# Minibinder variants against Immunity protein 50

The target is Immunity protein 50 from Erwiniaceae.

Target sequence: MWFDNALHKEKVVHMLGGELCVDCAEFQGFYFNEISSLKVYLIVRGIPKIHPKKWDEKRSNAIALTLGFVGIKKFKSEGNRINFICSPKIDSTVGNAVIRIENENFNFFCEAEFLDIEGITPYNDERWD

Starting binder sequence: QVWVDQDDDGDLIAYFNLPDGEWTNAEVDPRFVSPRDVGRWYNATIEPDDRPGDDIIRDLRPA

Co-folded model of the target and the binder:
Amino acid sequence: MWFDNALHKEKVVHMLGGELCVDCAEFQGFYFNEISSLKVYLIVRGIPKIHPKKWDEKRSNAIALTLGFVGIKKFKSEGNRINFICSPKIDSTVGNAVIRIENENFNFFCEAEFLDIEGITPYNDERWD
Amino acid sequence: QVWVDQDDDGDLIAYFNLPDGEWTNAEVDPRFVSPRDVGRWYNATIEPDDRPGDDIIRDLRPA
């Protein structure tokens, strides 16, 4: 699983029953929080089968996912598109975490010391009501 | 045992298996645990089935 060695992976394991698919996510952008830390913002359409009961009460149909890449070793970004659908390739292992997003107008790569699942926020996106 | 964590709204939620193996959740009274002590397993007293909607966490003790 892409989150197997992520900090706060317990949110996916316990809140969502161990499943959160990032295929066909909407890339919202990235932000350097500090010289060596990068935040990546994704929107996931849909809600996992296992989820908190509270998410149904809010009529949630999407997730705002915030990923932190901490201890940046390498970074490359070519292109300037945001708000597009992608399938980020994410891998997390002990001491290394990678994200790669490639399409015809965007080439994005980060390698860091670890991945942190900083936020999993359900909301109702009116585009998919 | 239950896993207790704080959600993005600041609410305390316990996650656990029912005896039939179903994974579920319930809100935790903030008097039982500080938000500072989340991200942990607890032993809990759970009262299912007498009320519409939700299981009730009656007691919470460190695991």

All structures and binding effects described here are predicted by computation, and none has been measured.

1. Binder Asp8, in a loop, is mutated to Glu. Its original contacts are unknown, because the starting design cannot be placed reliably on the target. The new design ranks better and becomes the parent, the best design so far and the basis for further mutation. Glu8 forms a salt bridge with target Lys58 and rests against target Pro122, probably helped by the reach of its extra methylene.

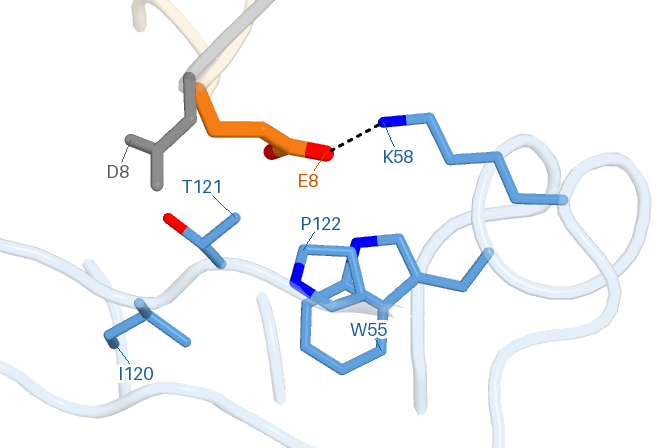
Asp8 to Glu near target Lys58 and Pro122, with the old side chain in gray, the new one in orange and target residues in blue. In every panel, a dashed line is a polar contact in that particular model; only those that persist from model to model count as bonds in the text.

2. Binder Asn25, in strand 3, is mutated to Ser. The asparagine lies against target Pro52 and Lys53 and shares hydrogen bonds with Lys53 that involve both backbones. The design scores far below the parent and is set aside. It has no dependable binding pose, perhaps because serine is too short to keep those contacts.

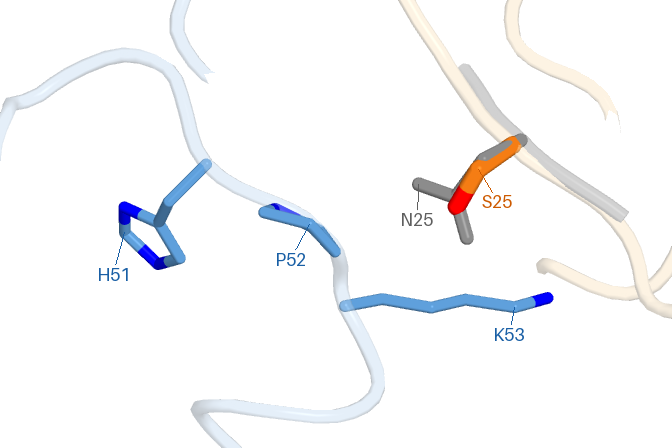
Asn25 to Ser beside target His51, Pro52 and Lys53.

3. Binder Glu8, which pairs with target Lys58 and touches target Pro122, is mutated to Leu. Computed binding goes down sharply, and Glu8 stays. No reliable complex emerges, which suggests that a hydrophobic side chain cannot make up for the salt bridge.

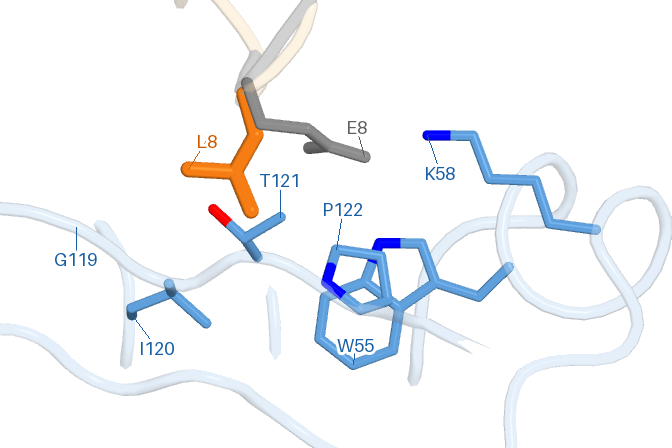
Glu8 to Leu, laid onto the parent's pose, near target Trp55, Lys58 and Pro122.

4. Binder Asp7, a strand 1 residue salt-bridged to target Lys54, is mutated to Asn. The mutation is predicted to be highly damaging and is dropped. The binder's placement becomes uncertain. Asparagine is similar in size but neutral, so the missing charge is the likely cause.

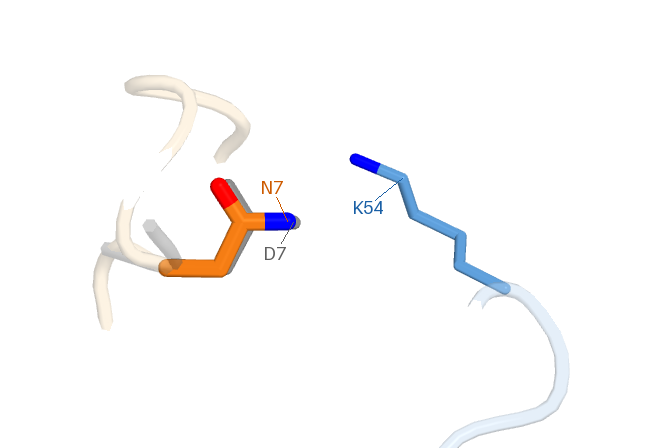
Asp7 to Asn, laid onto the parent's pose, beside target Lys54.

5. Binder Asn25, in contact with target Pro52 and Lys53, is mutated to Asp. The design ranks far worse, leaving the parent unchanged, and has no well-defined pose. Aspartate cannot donate a side-chain hydrogen bond, which the target backbone may require here despite the nearby positive charge.

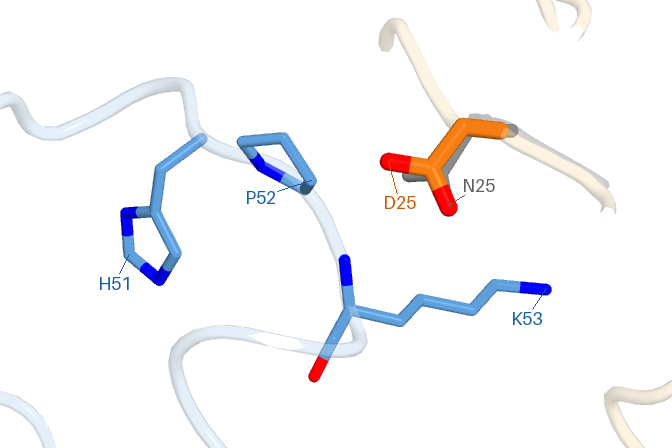
Asn25 to Asp, superimposed on the parent's pose, with target His51, Pro52 and Lys53.

6. Binder Asn25 is mutated to Gln, lengthening the side chain that meets target Pro52 and Lys53. This design scores far below the parent and is discarded. It cannot be positioned with confidence, possibly because the amide now sits too far out to hydrogen-bond with the target backbone.

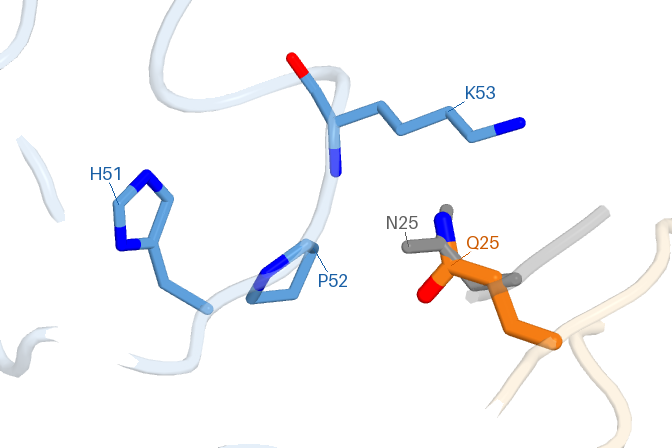
Asn25 to Gln next to target His51, Pro52 and Lys53.

7. Binder Trp41, in strand 4, is mutated to Ser. The tryptophan leans on His14 in a target helix. The change is predicted to be very harmful and is not kept. No trustworthy pose remains, plausibly because serine is much too small to cover the histidine ring.

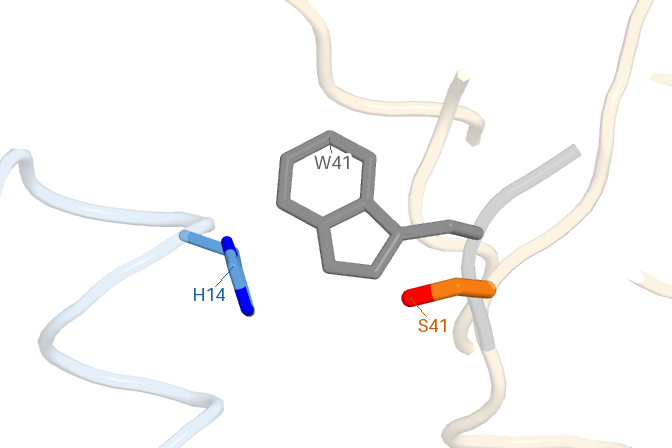
Trp41 to Ser beside target His14.

8. Binder Trp41 is mutated to Tyr, changing the ring that meets target His14. Computed binding goes up, and this design becomes the parent. Tyr41 keeps the packing and adds a hydrogen bond to His14, which may explain the gain. Elsewhere, binder Trp3 gains contact with target Lys11, while binder Trp23 loses contact with target Pro52.

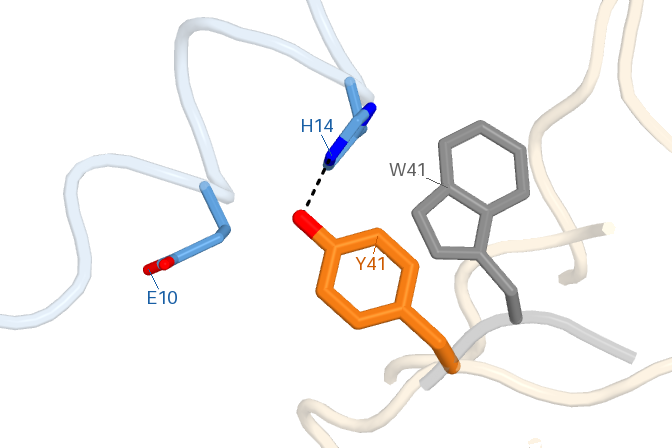
Trp41 to Tyr near target Glu10 and His14.

9. Binder Tyr41, which both touches and hydrogen-bonds to target His14, is mutated to His. The design ranks worse, so Tyr41 stays. Binder His41 still lies against the target histidine but makes no hydrogen bond, probably because it lacks the reach of the tyrosine hydroxyl.

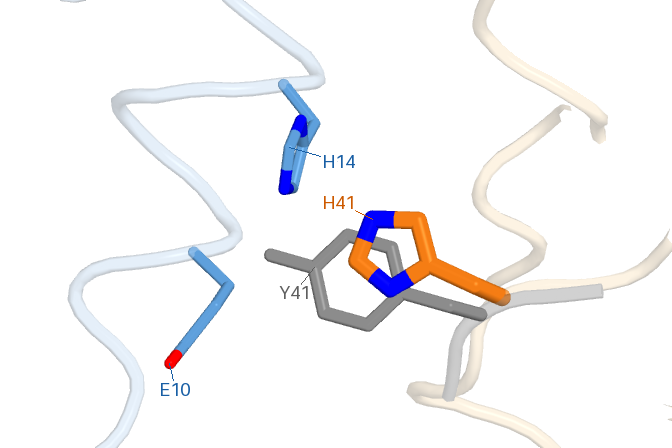
Tyr41 to His near target Glu10 and His14.

10. Binder Trp23, which sits in strand 3 against target Met15 and Ile50, is mutated to Met. The mutation is predicted to be advantageous and is carried forward. On the target, the new side chain keeps Ile50 and exchanges Met15 for His14 and Gly17. A flexible chain may fit this patch better than a bulky indole. Binder Asn25 also stops packing against target Lys53.

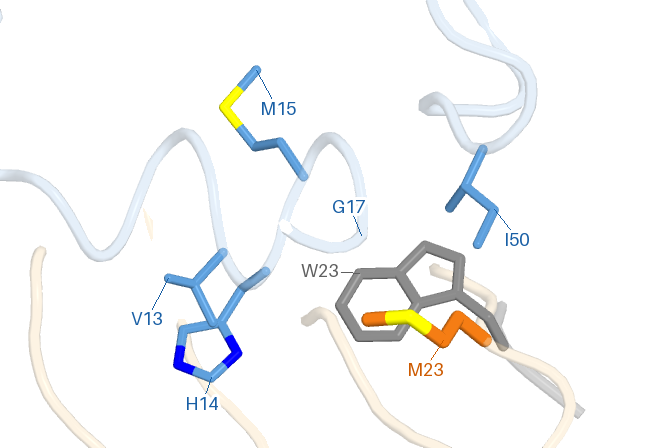
Trp23 to Met among target His14, Met15, Gly17 and Ile50.

11. Binder Asp54, a loop residue that only grazes target Lys53, is mutated to Glu. The design scores above the parent and replaces it. Glu54 forms a salt bridge with that lysine, presumably because the longer chain brings the charges together. This appears to outweigh the loss of a hydrogen bond from the backbone of binder Asn25 to the same residue.

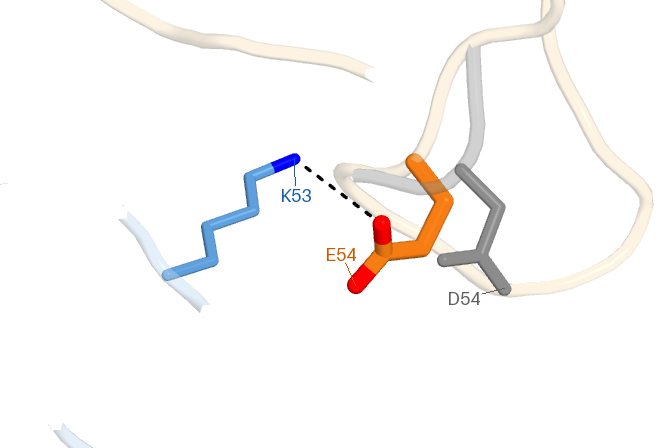
Asp54 to Glu beside target Lys53.

12. Binder Asp11, in strand 2, is mutated to Asn. The aspartate forms a salt bridge with target Lys54. Computed binding falls steeply, and the parent stands. The complex is no longer modelled reliably, suggesting that the other binder acids around this lysine cannot compensate.

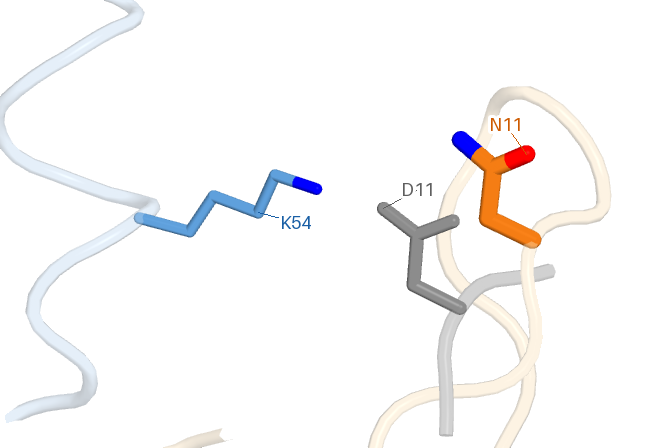
Asp11 to Asn beside target Lys54.

13. Binder Asp5, in strand 1 and salt-bridged to target Lys11, is mutated to Leu. The design ranks far worse and is set aside. Leu5 still touches the lysine, and binder Asn25 regains its packing against target Lys53. These contacts seem a poor exchange for the charge pair.

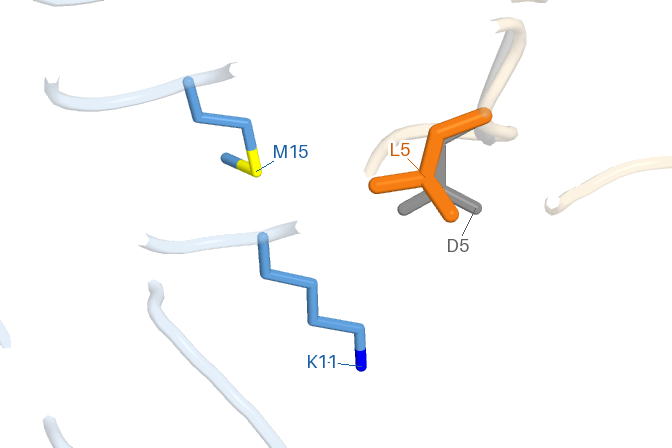
Asp5 to Leu near target Lys11 and Met15.

14. Binder Trp3, in strand 1, is mutated to His. Its indole spans Glu10, Lys11 and His14 on a target helix. The mutation is predicted to be severely damaging, so Trp3 stays. The binder finds no clear position, perhaps because the smaller, more polar ring covers too little of the helix.

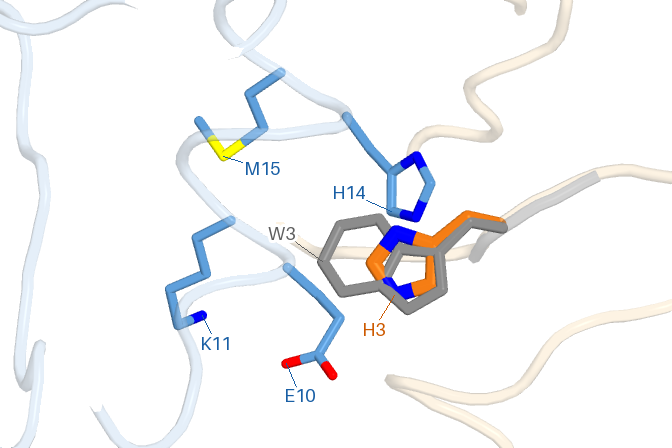
Trp3 to His, laid onto the parent's pose, with target Glu10, Lys11, His14 and Met15.

15. Binder Glu8 is mutated to Ile. In this parent the glutamate pairs with target Lys58 and touches target Thr121 and Pro122. The design scores below the parent and is not kept. Ile8 retains only the Thr121 contact, so the lost salt bridge is a likely cause. Binder Asp7 and Asp9 gain packing against target Lys54, while binder Met23 loses target Ile50.

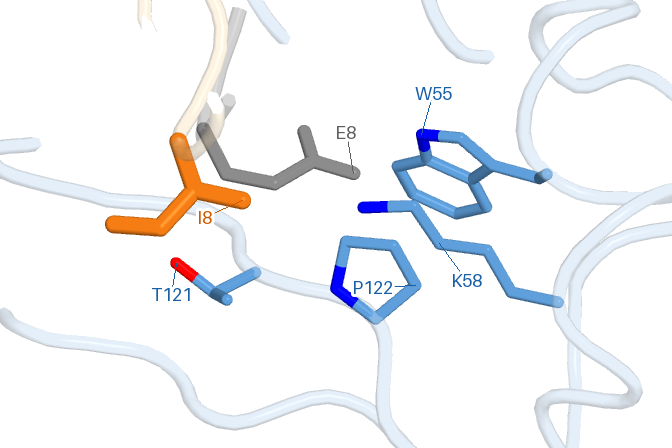
Glu8 to Ile near target Lys58, Thr121 and Pro122.

16. Binder Thr24, which hydrogen-bonds from strand 3 to target Lys53, is mutated to Val. Computed binding goes down greatly, and Thr24 is retained. Val24 makes no lasting target contact. Binder Asn25 and Gly53 also lose their hydrogen bonds to target Lys53, and binder Tyr15 loses target Pro52. Valine has nearly the shape of threonine, so the hydroxyl probably helps organize this whole patch.

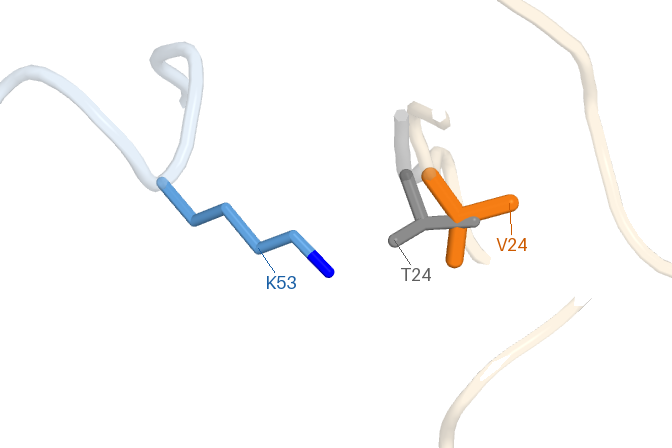
Thr24 to Val beside target Lys53.

17. Binder Asp7, still paired with target Lys54, is mutated to Asn, this time in the current parent. The design ranks far worse and is dropped. As in design 4, no convincing pose results, so the mutations kept since then apparently do not make this charge dispensable.

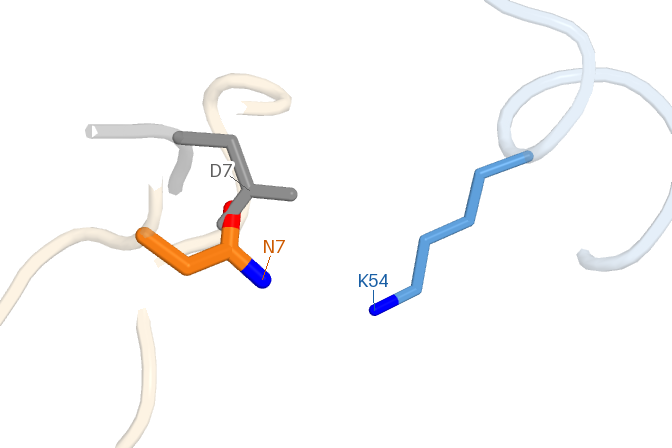
Asp7 to Asn next to target Lys54.

The best design overall is design 11, which carries Asp8 to Glu, Trp23 to Met, Trp41 to Tyr and Asp54 to Glu. It ranks far better than the start, and its interface is predicted with confidence.

Final binder sequence: QVWVDQDEDGDLIAYFNLPDGEMTNAEVDPRFVSPRDVGRYYNATIEPDDRPGEDIIRDLRPA

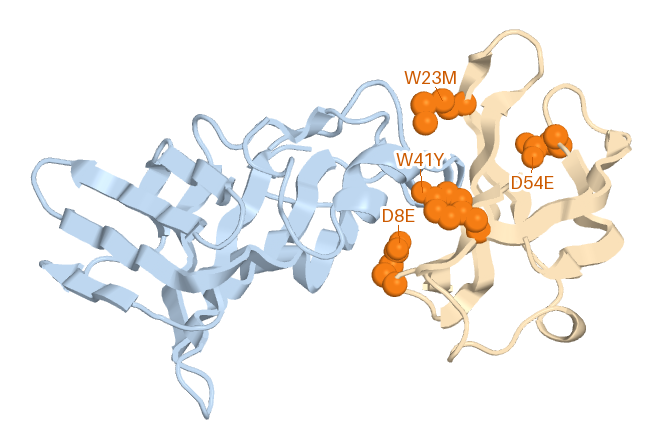
The final complex, with the target in pale blue, the binder in pale orange and side chains that differ from the start as orange spheres.

The predictions favor a binder that meets the target's lysines with acids. Binder Asp5 pairs with target Lys11, and binder Asp7 and Asp11 pair with target Lys54. In the loops, the longer glutamate is preferred over aspartate at binder positions 8 and 54, where it reaches target Lys58 and Lys53, respectively. Binder Asp9 bridges target Lys54 and Lys58, although no design tests it.

Around target His14, the predictions favor a large aromatic at binder position 3 (Trp), a ring with a far-reaching hydrogen-bonding group at 41 (Tyr), and a flexible hydrophobic chain at 23 (Met). Binder Tyr15, also untested, touches target His14, Met15 and Pro52. Beside target Pro52 and Lys53, precise polar groups are preferred: the hydroxyl of binder Thr24 and the short amide of binder Asn25.

The changes to avoid, by these predictions, are neutralizing the salt-bridging acids, shrinking binder Trp3 to His, putting Ser or His at position 41, removing the Thr24 hydroxyl, and replacing Asn25 even with a close relative such as Ser, Asp or Gln.